# A minibinder against a Planctomycetota PEP-CTERM protein, residue by residue

The starting design is a 65-residue minibinder with an extended N-terminal segment followed by three helices. It lies across a strand, nearby loops and the hydrophobic C-terminal helix of its target, a PEP-CTERM protein-sorting domain-containing protein from Planctomycetota.

Target sequence: MKTFRFITACVAVGLIANAAQAGVSVNLGGGWQASFADETLVSVVVDSIGSDYIAIEISKDFTQPPNEAGIFPGIDITFTQVAGDAVTVPNIVILDESVTNLTGTDWTDYHMNLLSDGIAWFDVADSAGFSMLPFAFSSFSDPGNVFGDPNKATALDAVGGVVFNNASFFPGAGNGELVISVDLASGKDGASFVLEQIPTPEPATLALLAMGGLLLRRRRTA

Starting binder: QKRKYTFIQAPKDGFIAMIRVMFGYYGLDDEDKEEAVEDVEGFDDAEYSEFFAEQAAIVEEAMNQ

Modelled complex:
Amino acid sequence: MKTFRFITACVAVGLIANAAQAGVSVNLGGGWQASFADETLVSVVVDSIGSDYIAIEISKDFTQPPNEAGIFPGIDITFTQVAGDAVTVPNIVILDESVTNLTGTDWTDYHMNLLSDGIAWFDVADSAGFSMLPFAFSSFSDPGNVFGDPNKATALDAVGGVVFNNASFFPGAGNGELVISVDLASGKDGASFVLEQIPTPEPATLALLAMGGLLLRRRRTA
Amino acid sequence: QKRKYTFIQAPKDGFIAMIRVMFGYYGLDDEDKEEAVEDVEGFDDAEYSEFFAEQAAIVEEAMNQ
């Protein structure tokens, strides 16, 4: 007990003191590097590299509870171009994710955001069929109107499900891929963007799912 | 900027799994759950697509307020 608390305190102090500092970096190949704060919580594994893509699998453990406002700390993965434009693949393909809830709180929503200064987007058409189960409702959007193009999203939101505390869910399992495309011509050999992932609770969605159950019953009797 | 939700159709088996989990999570009646599951299981592809679009529209309307 005391030894465990001492070790936890040392890690917590290190994380607090270095919140703005560089974390772990992993060379992926295909001209890309992935960076994240804590390798005990995040894993990025390369499956394959093609002529215009790199395919990866991501694993993440969310371990921190929400703050007083009910907001969870997100997990950020920074992708950085580390080769010239001619040898860097323009597509990063997420085949599967393994996401584990160790936050002490059940989740009813999950959100992915691309923070990129207009150089990276979710390719909506190529990402068709990417599963966000157990969330029944998912949506691509561009909330900042960064691209003005319905095929270029900066957000993927999933609602209408539950990931229990101490359970996992598996984006992309069984079907589809999540495709991030990058405008390397604008990057000048230095493209960089952040994939931010955040669980949240969504009380309005919960009420609507309860009402949806009632609507199912009424429609059957009509 | 404000998010605007336009939901992508979930696979039928995934929607059924969501019904089972959510009815249990919110303590809704088990007979209502089984009736809802039976209805969705009985849809052909066109019926399920129409049903999903109706449910998605309800959730979208509330979330896009």

The binder's N-terminal segment runs along target residues F137 to F140, with binder I8 hydrogen-bonding backbone to backbone with target S138. Binder helix 1 stretches from target A136 to V162 and F164, while helix 3 covers target F137.

All structures and effects here come from computation, and none from experiment. Each mutant is compared with the parent sequence, meaning the best design up to that point.

## The three helices and their target contacts

A36D changes a binder helix 2 alanine that has no consistent contact with the target. Predicted binding is greatly reduced, and the mutant cannot be placed reliably. The contacts don't explain this, though aspartate is a poor helix former and may disturb the binder's fold.

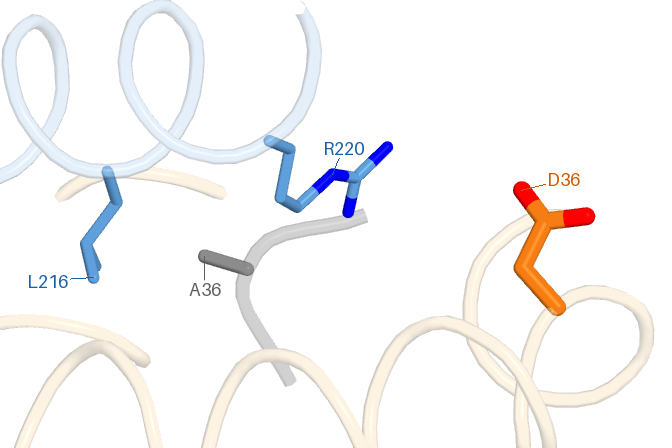
A36D laid onto the parent's pose near target L216 and R220, with the old side chain gray, the new one orange and target residues blue. Dashes in these pictures mark polar contacts in a single prediction; the text goes by what most predictions agree on, which may be fewer bonds.

The next mutant combines M22L, Y25F and L28K. In binder helix 1, M22 rests on target G161, and Y25 hydrogen-bonds to target D106 while lying against V162 and F164. Binder L28, in the following loop, grazes target A210. The mutant is predicted to bind far worse, with no dependable pose. Losing the tyrosine hydroxyl, branching position 22 or putting a charge near a nonpolar helix could each contribute.

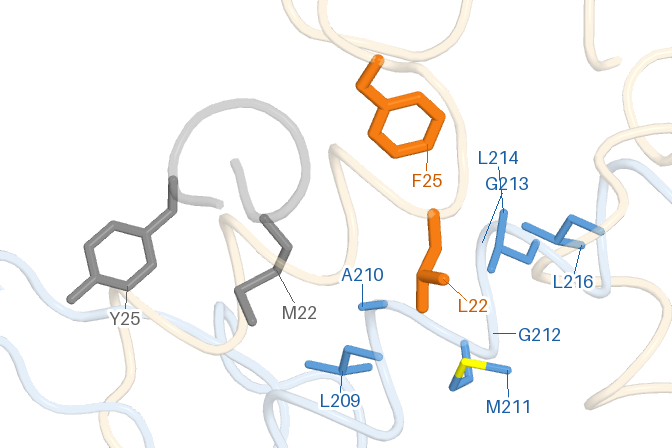
Y25F and M22L laid onto the parent's pose, with target L209 to L214 and L216.

V59W enlarges a binder helix 3 valine that sits against target F137. Predicted affinity decreases. The tryptophan keeps F137 and also reaches target V159, G160, A207 and A210, while binder F23, Y26 and L28 gain contacts with the target helix. However, binder I8 loses its side-chain contact with S138, and binder M63 leaves V159. The indole probably makes room for itself at its neighbours' expense.

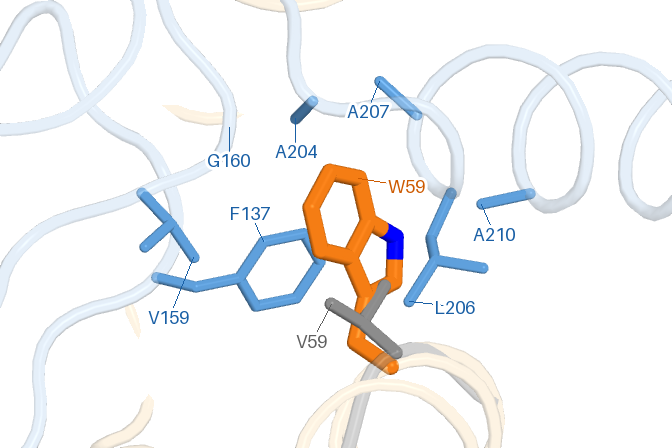
V59W among target F137, V159, G160, A204, L206, A207 and A210.

Also in binder helix 3, E54I replaces a glutamate with no lasting target contact. Predicted binding is essentially unchanged, and the parent sequence stays. The isoleucine finds no partner either, so its nonpolar surface presumably goes unused.

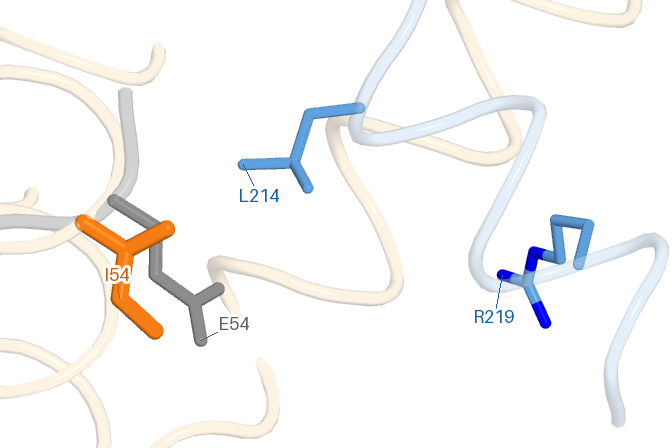
E54I with target L214 and R219.

Y26D swaps the binder helix 1 tyrosine that leans on target L206 for a short acid. This is predicted to weaken binding severely, and no reliable complex emerges. A carboxylate is probably a poor substitute for a broad ring beside leucine, where it would give up water without gaining a polar partner.

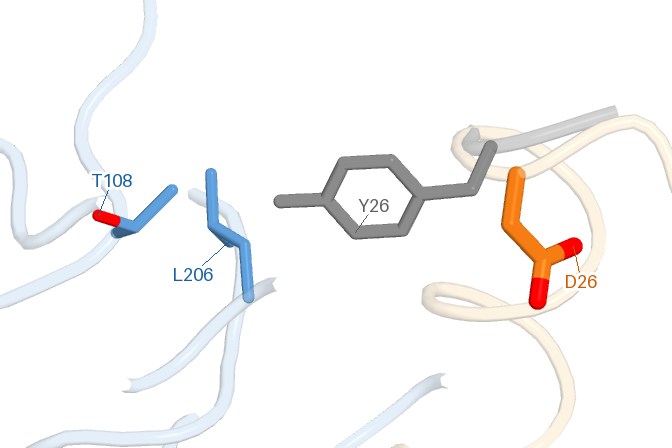
Y26D laid onto the parent's pose, with target T108 and L206.

Y25H alters only the binder tyrosine that spans target D106, V162 and F164. The mutant is a poorer predicted binder. Histidine keeps the hydrogen bond to D106 and the contact with V162, but no longer reaches F164. This suggests that the ring's size matters as well as its ability to donate a hydrogen bond.

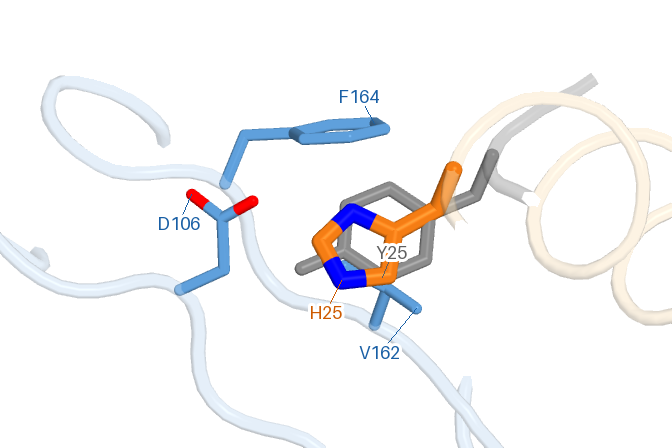
Y25H beside target D106, V162 and F164.

## The strand edge and the patch around target A136 and F137

I8A, Q55M and A62Q are made together. Binder I8 pairs with the backbone of target S138 and lies against S138 and F140. In binder helix 3, Q55 brushes target F137 and G212, and A62 touches target L208. Predicted affinity decreases sharply. The pose shifts: M55 settles against target L208, M211 and G212, but A8 only skims S139 and Q62 only skims M211. The lost strand pairing is a plausible cause, although no replacement is tested separately.

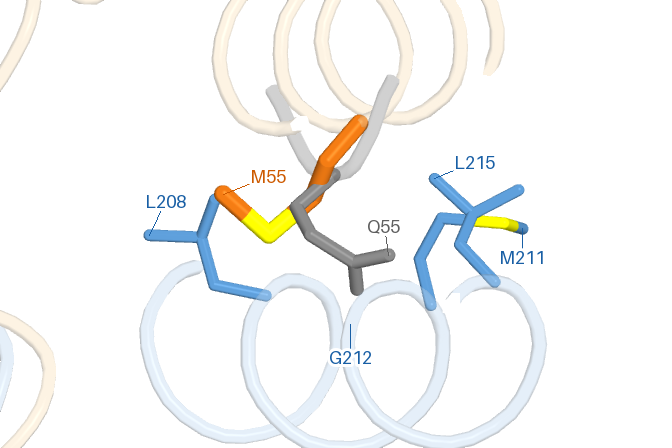
Q55M with the old binder laid onto the new pose, near target L208, M211, G212 and L215.

F52L removes a binder helix 3 ring that contacts target F137. The mutant is a much poorer predicted binder and has no trustworthy pose. Leucine is still hydrophobic, so the flat aromatic shape is probably what matters, either against F137 or within the binder's core.

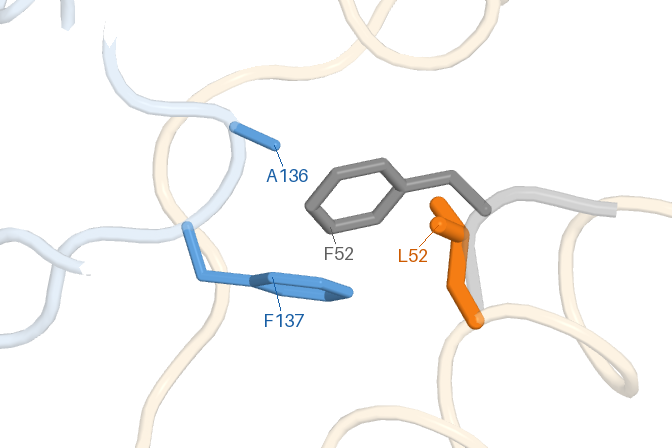
F52L near target A136 and F137.

Another mutant carries T6L, A10W and L28F. Binder T6 makes a backbone hydrogen bond to target S139, binder A10 sits against target A136, and binder L28 grazes target A210. Predicted binding is strongly reduced, leaving the pose uncertain. Tryptophan may crowd the close approach to A136, but the other replacements could also be responsible.

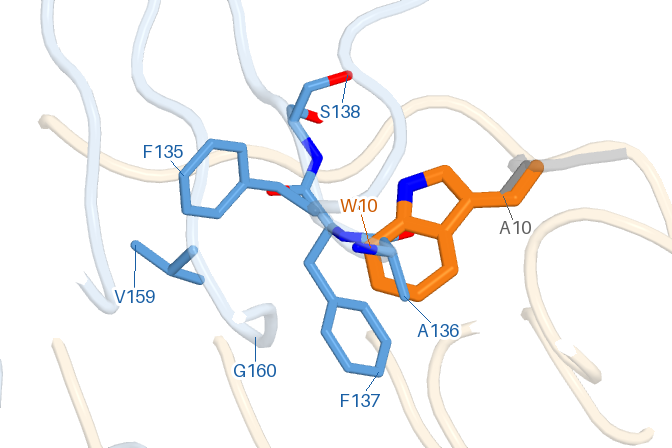
A10W laid onto the parent's pose, with target F135 to S138, V159 and G160.

F15Y adds a hydroxyl to the binder helix 1 ring that covers target A136 and F137. It is predicted to strengthen binding, and this mutant becomes the parent sequence. Tyrosine keeps the same partners, while binder F23 and L28 now meet target M211 and binder Y26 meets target A204. No hydrogen bond from the hydroxyl to the target appears, so the benefit may come indirectly from better seating of the target helix.

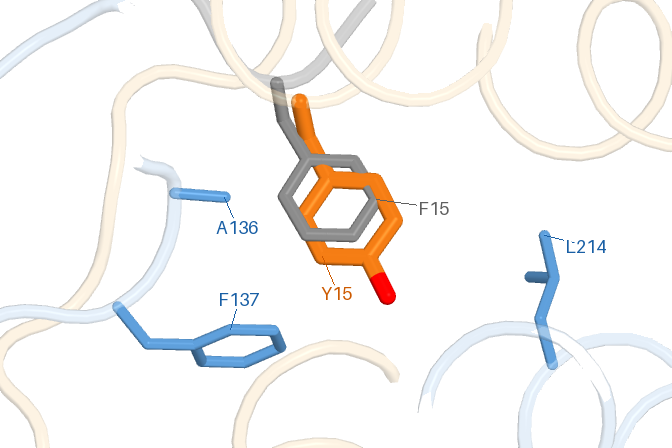
F15Y with target A136, F137 and L214.

## Along the target's C-terminal helix and the loop before its strand

L28M changes the binder loop leucine, which now nestles against target L208 and M211. The mutant is predicted to bind worse. Methionine makes no persistent target contact, and binder Q1, Y26 and A36 lose their respective contacts with target G144, A204 and L214. Compact, branched leucine probably steadies this spot better than a longer, flexible chain. That would fit the earlier lysine and phenylalanine mutants, although both had other replacements.

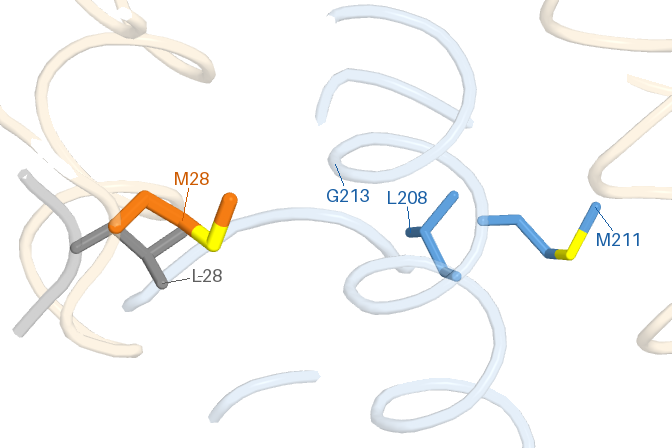
L28M near target L208, M211 and G213.

In binder helix 1, G14W puts a large ring where glycine only just reaches target L133. Predicted affinity decreases steeply. The tryptophan does lie against target L133 and P134, but binder R3 loses its hydrogen bond to N113 and its packing against D157, and binder Q1 leaves G144. The bulk may push the binder out of position, though the contacts alone don't establish why the penalty is so large.

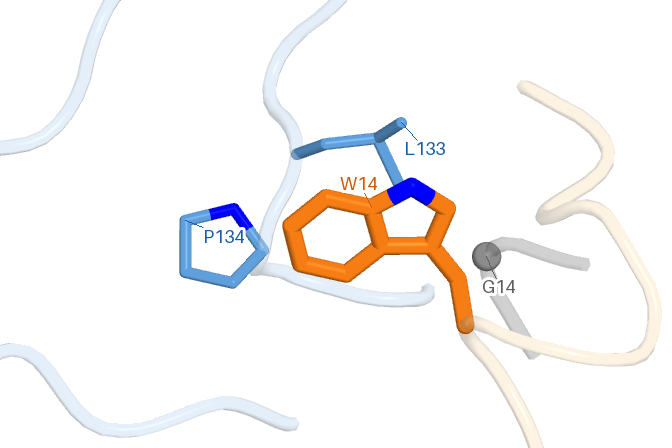
G14W beside target L133 and P134.

V59Y revisits the binder helix 3 valine, which now touches both F137 and A210 of the target. The replacement is predicted to weaken binding greatly. Tyrosine keeps those partners, adds target L206 and L209, and hydrogen-bonds to the A210 backbone. Yet binder Y26 loses A204, and binder M63 again loses V159. As with tryptophan, a large ring seems to displace the surrounding contacts.

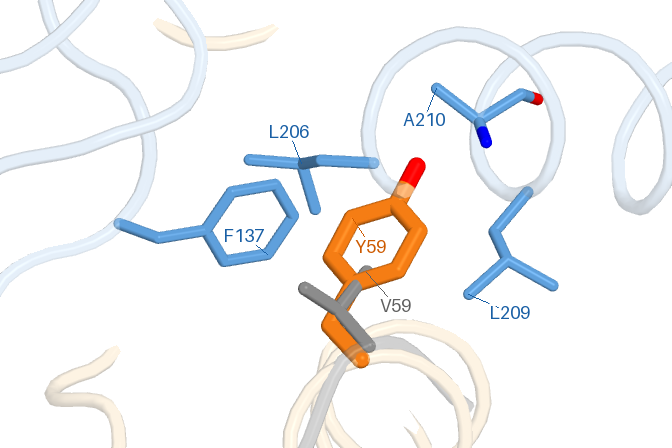
V59Y among target F137, L206, L209 and A210.

## The binder's N-terminal segment and outer surface

A10S adds a hydroxyl to the binder alanine that meets target A136. Predicted binding is much reduced, and the mutant has no well-defined placement. A snug nonpolar contact may leave the hydroxyl without room or a partner, which would also fit the earlier mutant containing A10W.

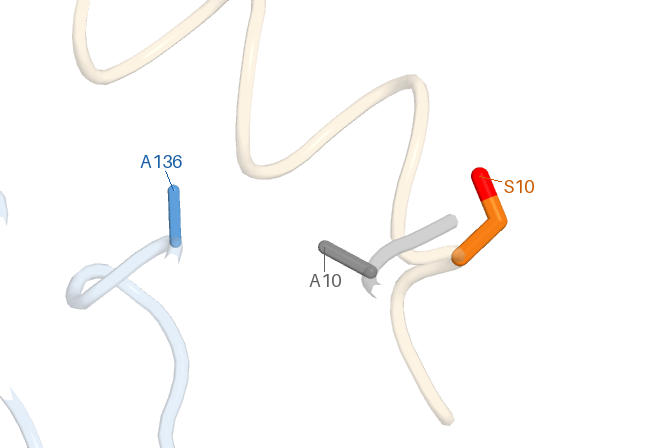
A10S laid onto the parent's pose beside target A136.

K4D reverses the charge of a binder residue that only lightly contacts target S139 and S141. The mutant is a better predicted binder and takes over as the parent sequence. The aspartate itself just brushes target F140 and S141, but binder R3 and Y5 now rest against S141, and binder T6 reaches target V124. Meanwhile Q1 leaves G144, and R3 loses its N113 hydrogen bond and its packing against D157. The segment seems to settle differently along the strand, and no direct contact explains the preference for aspartate.

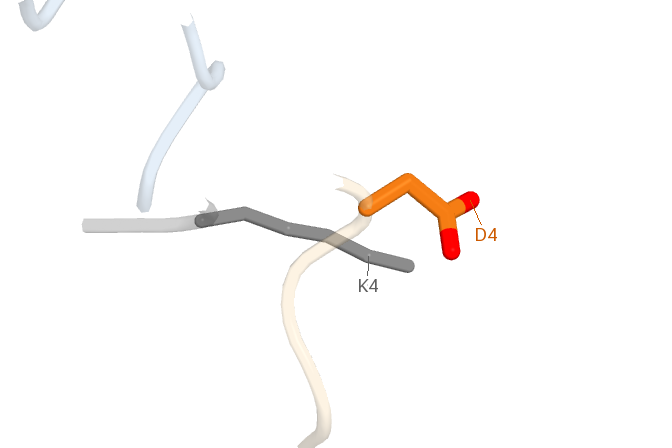
K4D with the old binder laid onto the new pose and no target residue close enough to be drawn.

T6V, E34K and E60K come as a set. Binder T6 now touches target V124 and pairs with the backbone of target F140, while binder E34 in helix 2 and E60 in helix 3 have no regular target contact. Predicted binding is improved, and all three replacements are kept. Valine preserves threonine's contacts, and neither lysine engages the target. Elsewhere, binder I19, L28 and Q55 gain contacts with target L214, M211 and G213, respectively. Valine suits a strand and a nonpolar neighbour, and the lysines reduce the binder's negative charge, but these contributions cannot be separated.

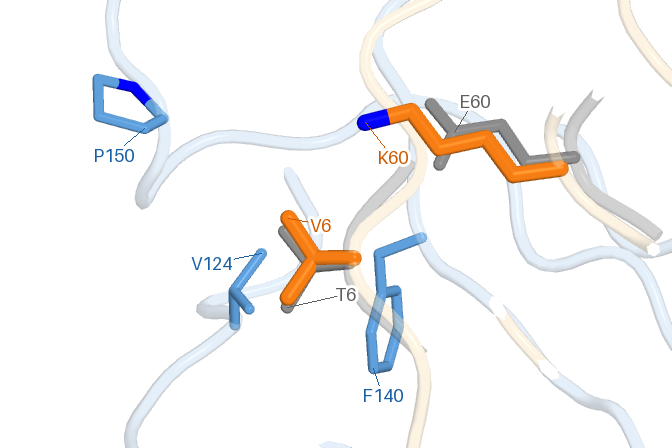
T6V and E60K, with target V124, F140 and P150.

## What the target asks of a binder

The best design carries K4D, T6V, F15Y, E34K and E60K. It is predicted to bind far better than the starting design, with a confidently modelled interface.

Final binder: QKRDYVFIQAPKDGYIAMIRVMFGYYGLDDEDKKEAVEDVEGFDDAEYSEFFAEQAAIVKEAMNQ

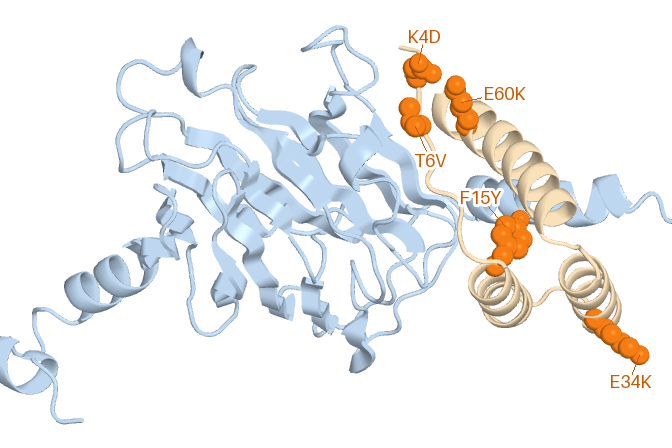
The whole final complex, with the target pale blue, the binder pale orange and side chains that differ from the start as orange spheres.

The predictions favor an extended binder segment paired with the target's strand, with V6 and I8 bonding to the backbone of target F140 and S138. They prefer aspartate to lysine at binder position 4 and a small nonpolar alanine at position 10. Around target F137, they favor aromatic rings at binder positions 15 and 52, specifically tyrosine and phenylalanine, and a compact valine at 59. Binder position 25 is best served by tyrosine, which reaches both D106 and F164 on the target.

Against the target's hydrophobic helix, the predictions favor keeping binder Y26 and L28. In the final model, binder I19, F23, A36 and F51 also cover target M211 or L214. Salt bridges from binder E35 and D39 to target R218, and from E54 to R217, border that patch, although their value is not tested in this pose.

The replacements to avoid, by these predictions, are large rings at binder positions 14 and 59, aspartate at 26 or 36, serine at 10, methionine at 28, and the smaller histidine at 25 or leucine at 52. A bigger side chain can touch more of this target and still lower predicted affinity, so check what its neighbours lose.